Interviewer: The target is the tRNA threonylcarbamoyladenosine biosynthesis protein TsaE from Nonlabens: MEYTYTLDTVNQAAKKLLRDLNIEQSVFNRSIIICFEAEMGSGKTTLIKELCKVLKSKDEISSPTFSLVNEYKCPFGDVFHYDLYRINQTEELLDLGMEDYIDKIGVHFIEWPQVAKPLLTDFKTVTINFVDFNSRTFNIY

The starting nanobody, numbered sequentially along its chain, is: QLQLVESGGGLVQAGGSMRLSCAASRNIASFPTGWHRQAPGKQRELVAKIGEGVKAAADSVKGRFTISRDNTKNTVYLQMNSLKVEDTAVYYCAALDSESMEVYWGQGTQVTVSS

Structure prediction before any mutation:
């Protein structure tokens, strides 16, 4: 189902997205993979950071410059945020050990997921589209 | 609006056993719940969690700690066996309200394992 939000309501959007993905009911006992597909400037990183806020309480965000993945410790599991913008070929991900990383128990949020999709077997896709300058929609597939 | 109260902590010798209880102020059968701990100078870490049909424990306590839940009493338990000095920490109960996405925490209970 489509959901429309703005930056001012992004926290509510994040909560709705997590409910619609059933993240809270999984108890984070397996690898759950969510691919985010959106154009540059759509606010996908902003939404993902808000998802991490909703899922975590007090853990600091680990954010090495130009890192493939950021890890977050959350009350009921780990969250992994991938930014694959600079990866051009699936082989680069294999060389970096992506297959082992994606199997870690927790929730995996992947930006720019196309290059990683050949390595994924079970995932959901969230699309983010502009409605106007201030508004976005997300859809889950 | 959800209150969690931990009890059962205290001093125990290494190798001993202890059971922690977390009483909830209302029904939490549909809430993923878990136990966390925070040792001095360290970050809070998940120790064990329980949800619908699923239990899990951190590798550091696997086989020694068991989480369980009694929904008729709105209470979650952590059975701790074969305790080690490194298990010394403040233990916190947490519950996730999946509808609001709010995480509720208890006040914590101190567990001290002496050698």
């Amino acid at each position: 189902m489509e959901y429309t939000y703005t930056l001012d309501t992004v926290n509510q959007a994040a909560k709705k997205l997590l409910r619609d993905l059933n993240i809270e009911q999984s108890v984070f006992n397996r690898s759950i993979i969510i691919c985010f597909e959106a154009e540059m400037g759509s606010g996908k990183t902003t939404l993902i950071k808000e998802l991490c806020k909703v899922l975590k309480s007090k853990d600091e965000i680990s954010s090495p410059t130009f890192s493939l993945v950021n890890e977050y410790k959350c009350p009921f599991g780990d969250v992994f945020h991938y930014d694959l913008y600079r990866i051009n070929q699936t082989e680069e991900l294999l060389d970096l050990g992506m297959e082992d990383y994606i199997d870690k128990i927790g929730v995996h949020f992947i930006e720019w997921p196309q290059v990683a999709k050949p390595l994924l077997t079970d995932f959901k896709t969230v699309t983010i589209n502009f409605v106007d300058f201030n508004s976005r929609t997300f859809n889950i597939y | 609006q959800l209150q969690l109260v931990e009890s059962g902590g205290g001093l125990v010798q290494a190798g001993g056993s202890m059971r922690l209880s977390c009483a909830a102020s209302r029904n939490i059968a549909s809430f993923p719940t878990g136990w966390h701990r925070q040792a001095p100078g360290k970050q809070r870490e998940l120790v064990a969690k329980i949800g619908e049909g699923v239990k899990a424990a951190a590798d550091s306590v696997k086989g020694r700690f068991t989480i369980s839940r009694d929904n008729t009493k709105n209470t979650v338990y952590l059975q701790m066996n074969s305790l080690k000095v490194e298990d010394t920490a403040v233990y916190y109960c947490a519950a996730l309200d999946s509808e609001s996405m709010e995480v509720y925490w208890g006040q914590g209970t101190q567990v001290t394992v002496s050698s």

Designer: All structures and binding outcomes here are computed, not measured.

Interviewer: In which direction do the binder swaps Lys49 to Arg, Glu99 to Arg and Met101 to Glu push binding?

Designer: Downward, by prediction. Position 49 sits in CDR2, the others in CDR3. Neither design has a reliable pose to explain the drop. The start remains our reference, the best design so far.

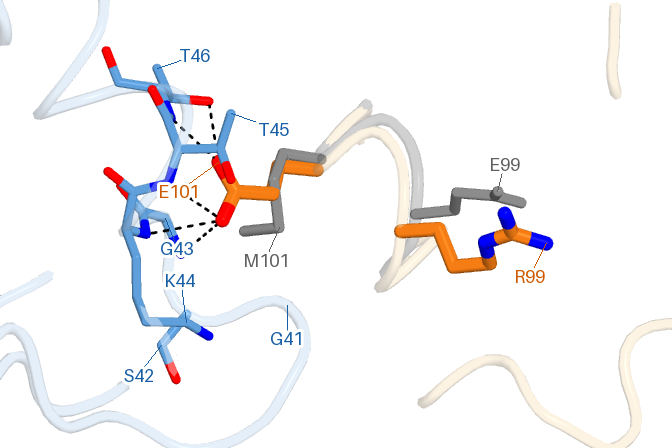
Met101 to Glu and Glu99 to Arg near target residues Gly41 through Thr46, with the old binder overlaid on the new pose (old side chains gray, new orange, target blue). The close-ups each come from a single predicted structure, whose polar contacts are dashed; the description keeps to bonds found in a majority of the models.

Interviewer: What do Val54 to His, Leu96 to Phe and Met101 to Gln do to affinity?

Designer: They reduce predicted affinity. These CDR2 and CDR3 swaps leave the binder's placement uncertain, so contacts offer no explanation.

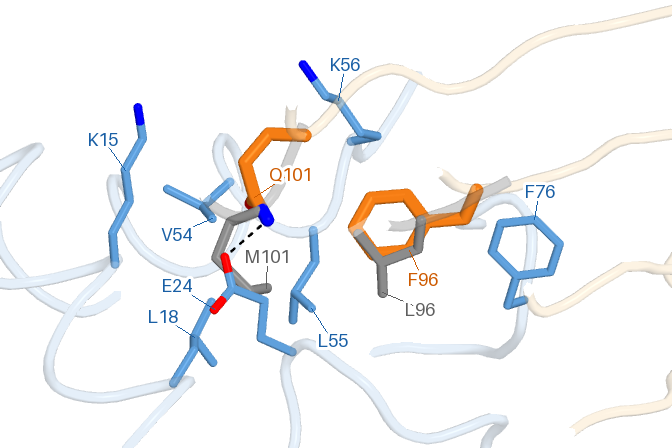
Met101 to Gln and Leu96 to Phe, with target Lys15, Leu18, Leu55 and Phe76.

Interviewer: Does binding survive Gly51 to Leu, Leu96 to Phe, Ser98 to Phe and Met101 to Ile intact?

Designer: Yes, predicted binding improves, and this becomes the reference. In CDR2, Leu51 rests against target Phe28. In CDR3, Phe96 meets target Phe76, Phe98 lies against target Ile23 and Glu24, and Ile101 nestles among target Lys15, Leu18, Arg19 and Val54. Burying hydrophobic surface probably helps, though no single swap can take the credit.

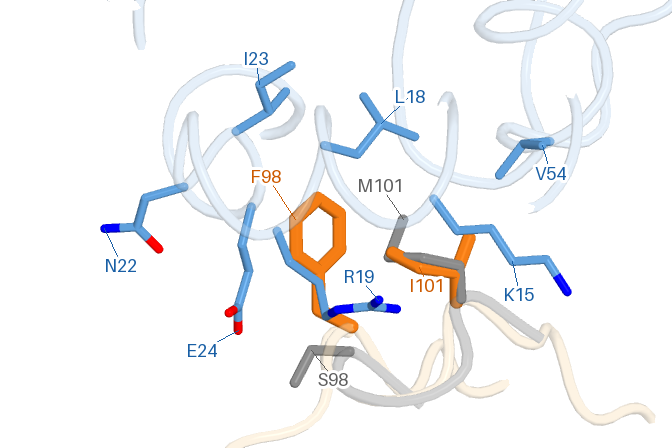
Met101 to Ile and Ser98 to Phe, with target Leu18, Arg19, Ile23 and Glu24.

Interviewer: Which way do Pro32 to Trp, Lys49 to Trp and Ile101 to Glu push binding?

Designer: Steeply downward in the prediction, with no dependable pose. In the reference, CDR1's Pro32 and CDR2's Lys49 both touch target Phe28 and Phe76. Tryptophans may crowd those rings, while glutamate may suit target Leu18 and Val54 poorly.

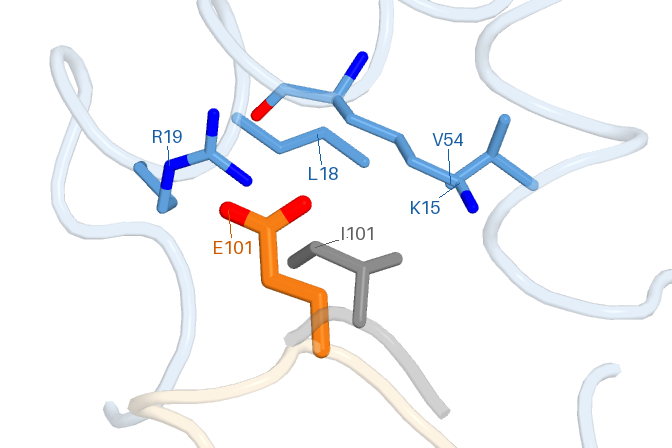
Ile101 to Glu, overlaid on the reference pose, with target Lys15, Leu18, Arg19 and Val54.

Interviewer: What does Lys49 to Phe alone do to affinity?

Designer: It lowers predicted affinity, and the pose becomes uncertain. Lysine lays its carbon chain against the target's rings and hydrogen-bonds to the backbone of target Phe76. Phenylalanine lacks that flexibility and polar tip, which may explain the loss.

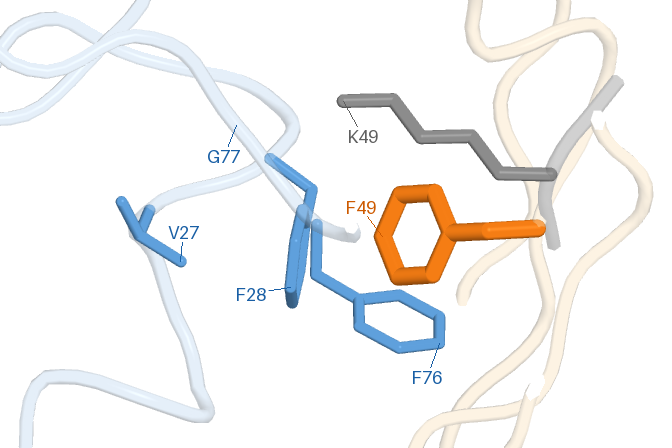
Lys49 to Phe, with target Phe28 and Phe76.

Interviewer: Does binding withstand Pro32 to Gln, Lys49 to Gly and Leu51 to Glu?

Designer: No, it is predicted to weaken greatly, and no clear pose emerges. All three original residues touch target Phe28, so two polar replacements and a glycine plausibly strip away its nonpolar cover.

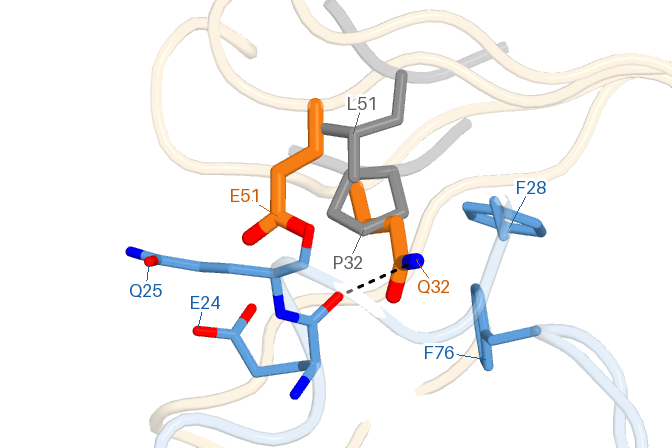
Pro32 to Gln and Leu51 to Glu, with target Gln25, Phe28 and Phe76.

Interviewer: Where does Phe96 to Ser send binding?

Designer: Far downward, by computation, leaving no reliable pose. Small, polar serine probably cannot replace the ring's contact with target Phe76.

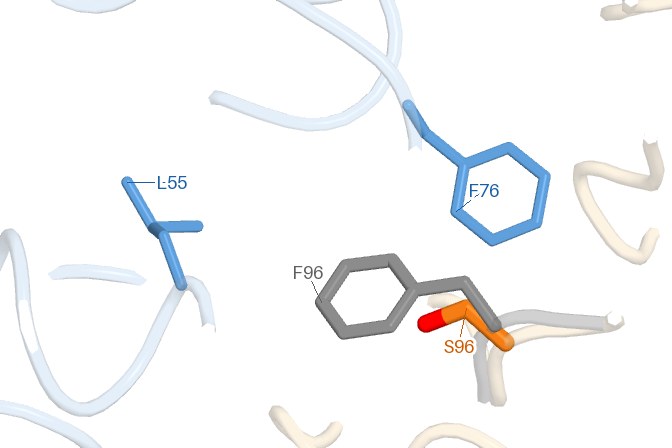
Phe96 to Ser, overlaid on the reference pose, with target Leu55 and Phe76.

Interviewer: How do Glu99 to Lys, Ile101 to Trp and Glu102 to Tyr affect affinity?

Designer: They leave predicted affinity about level, so the reference stays. Position 99 loses its backbone hydrogen bond to target Arg19, and 102 its salt bridge with target Lys15. Trp101 keeps most of isoleucine's neighbors, adding target Leu55 and a backbone hydrogen bond to target Lys56. Gains and losses may cancel.

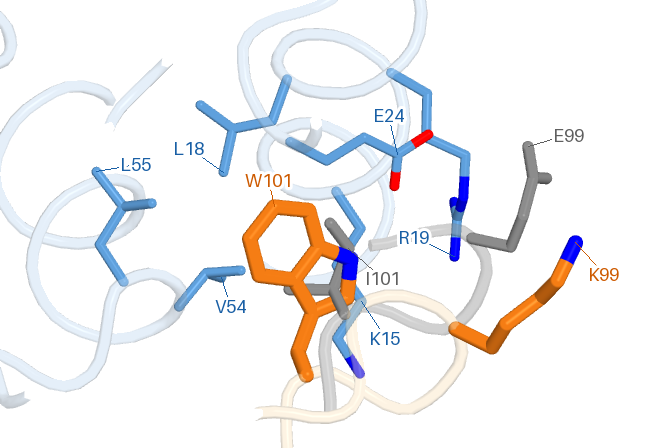
Ile101 to Trp and Glu99 to Lys, with target Lys15, Leu18, Arg19 and Leu55.

Interviewer: Does binding survive Pro32 to Tyr, Gly34 to Leu, Lys49 to Phe and Ile101 to Val?

Designer: No, modelled binding falls sharply, and the placement is unresolved. This round repeats the unfavorable Phe49, adds CDR1 bulk near target Phe76 and shortens the side chain facing target Leu18. Any of these could contribute.

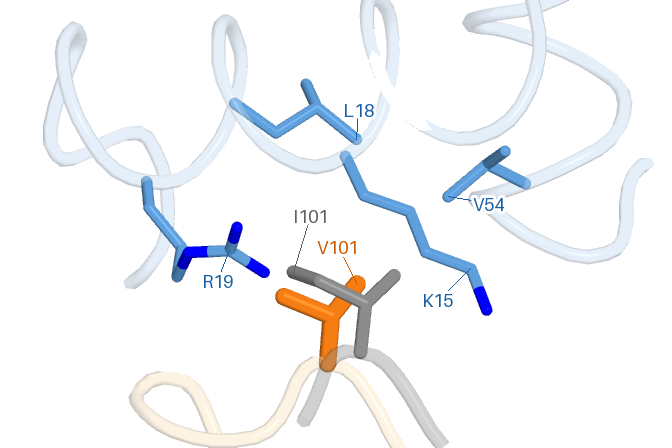
Ile101 to Val, overlaid on the reference pose, with target Lys15, Leu18, Arg19 and Val54.

Interviewer: In which direction does Lys49 to Asn push binding?

Designer: Downward, the prediction says, without a trustworthy pose. Asparagine can hydrogen-bond but is short. Taken with the phenylalanine result, this suggests the position needs both reach and a polar end.

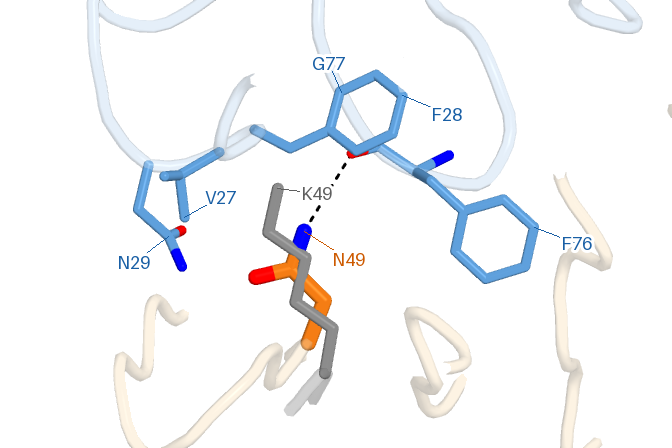
Lys49 to Asn, with target Phe28, Asn29 and Phe76.

Interviewer: What does Ala94 to Glu do to affinity?

Designer: It greatly reduces expected affinity and leaves the pose in doubt. This CDR3 alanine sits against target Phe76, where a larger, charged group is probably hard to bury.

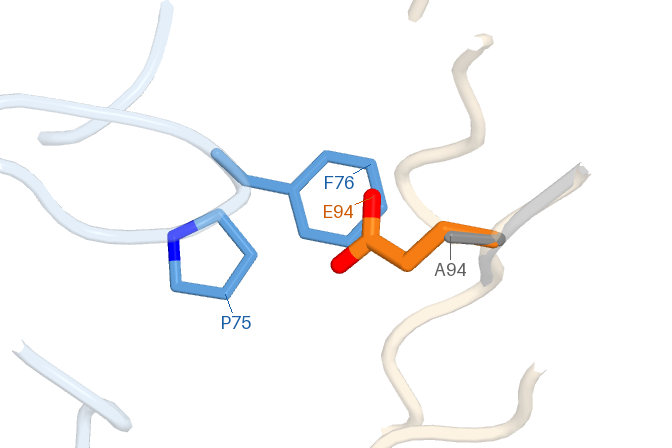
Ala94 to Glu, overlaid on the reference pose, with target Pro75 and Phe76.

Interviewer: Does binding hold through Pro32 to Ile, Ala95 to Val, Phe98 to Lys and Val103 to Trp?

Designer: No, predicted binding weakens, with no settled pose. Lys98 removes the ring beside target Ile23, and Trp103 may crowd target Lys56 and Pro75, which valine touches. The four effects cannot be separated.

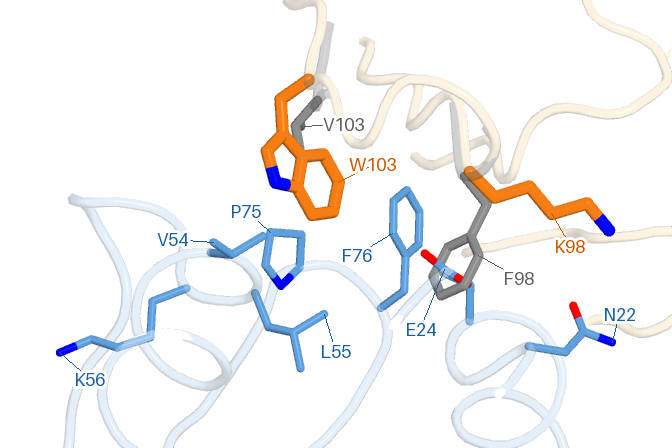
Val103 to Trp and Phe98 to Lys, with target Glu24, Lys56, Pro75 and Phe76.

Interviewer: Which way does Ser30 to Arg move binding?

Designer: Nowhere much, by prediction, and the reference is unchanged. Neither residue at this CDR1 position makes lasting contact with the target, which probably explains the indifference.

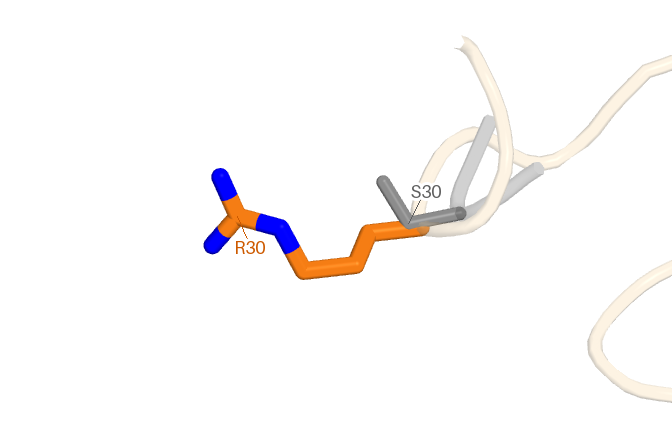
Ser30 to Arg, with no target residue near enough to draw.

Interviewer: What does Val103 to Gly do to affinity?

Designer: It raises predicted affinity greatly, giving a new reference. Valine presses against target Lys56 and Pro75, whereas glycine only grazes them, and the binder shifts. Binder Val54 and Ala56 now reach target Phe28, and Ala94 moves from target Phe76 to Pro75. Pro32's contact with target Phe76 and Lys49's hydrogen bond to it disappear. Removing this CDR3 side chain seems to let the whole binder seat better.

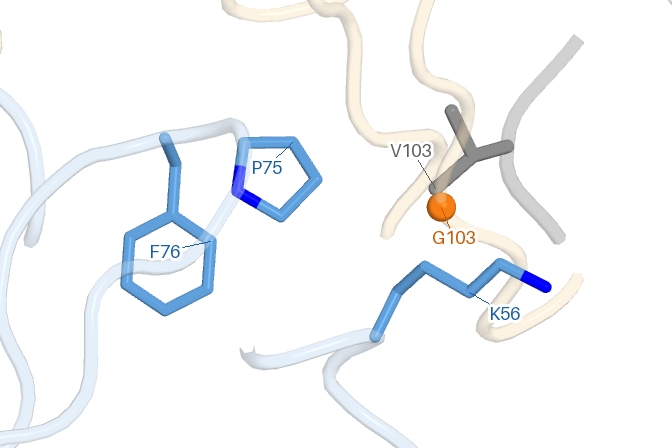
Val103 to Gly, with target Lys56, Pro75 and Phe76.

Interviewer: Does binding survive Gly103 to Trp intact?

Designer: No, computed binding drops steeply, and the pose is no longer reliable. Glycine outperforming both valine and tryptophan suggests little room beside target Lys56 and Pro75.

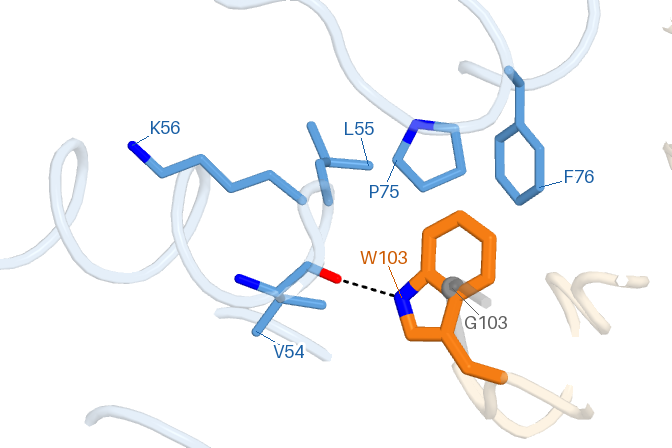
Gly103 to Trp, with target Leu55, Lys56 and Pro75.

Interviewer: Where do Leu51 to Thr, Glu52 to His, Ala94 to Asp and Ala95 to Gly push binding?

Designer: Far downward in the prediction. Thr51 still meets target Phe28, Asp94 still meets target Pro75, and Gly95 still skims it. Position 52 trades a glancing contact with target Gln25 for a hydrogen bond to target Glu24. Framework His36 loses its packing and hydrogen bond with target Pro75, whose backbone now bonds to Lys49, while Pro32 replaces binder Val54 on target Phe28. These exchanges don't clearly explain the loss, but polar groups on nonpolar surfaces may be costly.

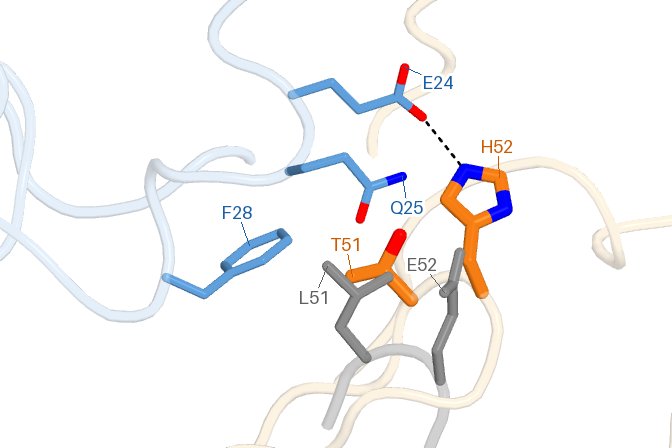
Leu51 to Thr and Glu52 to His, with target Glu24, Gln25 and Phe28.

Interviewer: What do binder Val54 to Arg, Glu99 to Thr and Ser100 to Glu do to affinity?

Designer: They raise predicted affinity and are carried forward. Arg54 keeps valine's contact with target Phe28 and adds hydrogen bonds to target Gln25, including its backbone. Thr99's backbone hydrogen-bonds to target Arg19, which glutamate only brushes in the reference. Position 100 stays peripheral, now grazing target Lys15 as well as Arg19. The added hydrogen bonds may help, but no swap is isolated.

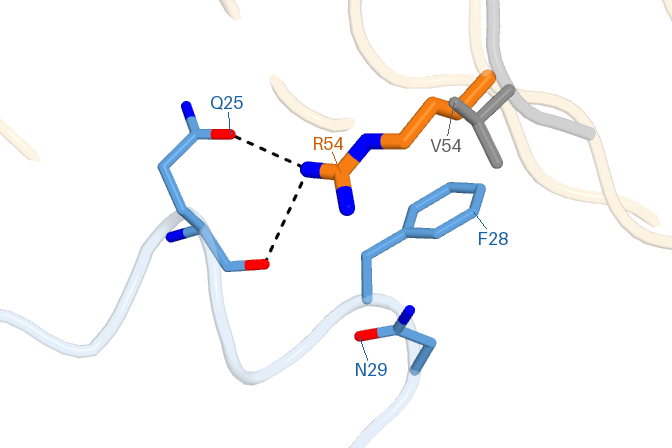
Binder Val54 to Arg, with target Gln25, Phe28 and Asn29.

Interviewer: Which design is best overall?

Designer: That one, predicted to bind far better than the start, with a confidently modelled interface. It carries Leu51, Arg54, Phe96, Phe98, Thr99, Glu100, Ile101 and Gly103: QLQLVESGGGLVQAGGSMRLSCAASRNIASFPTGWHRQAPGKQRELVAKILEGRKAAADSVKGRFTISRDNTKNTVYLQMNSLKVEDTAVYYCAAFDFTEIEGYWGQGTQVTVSS

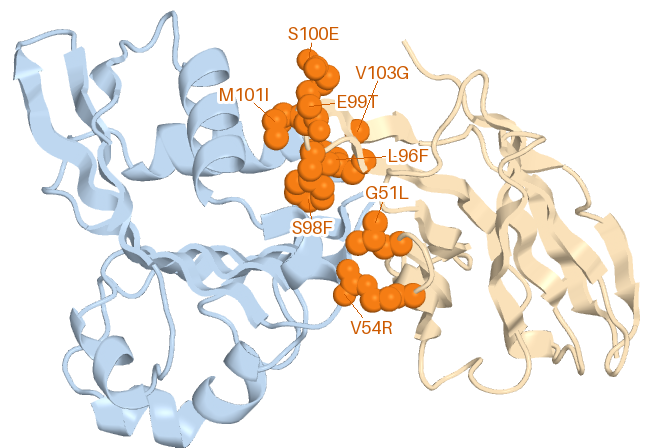
The final complex, target pale blue and binder pale orange, with side chains that differ from the start as orange spheres.

Interviewer: What does this target want from a binder?

Designer: The predictions favor a hydrophobic CDR3: Phe96 on target Leu55, Pro75 and Phe76, Phe98 on target Ile23, Val27 and Phe76, and a sizeable nonpolar residue at 101 against target Leu18 and Val54. In CDR2 they favor covering target Phe28 with Leu51, Ala56 and the long side chains of Lys49 and Arg54, which also hydrogen-bond to the target's backbone.

Framework His36 and Trp105 lean on target Pro75, while Thr99 and Glu102 make polar links to target Arg19 and Lys15, respectively.

The predictions disfavor bulk at 103, acidic residues at 94, losing the ring at 96 and replacing Lys49.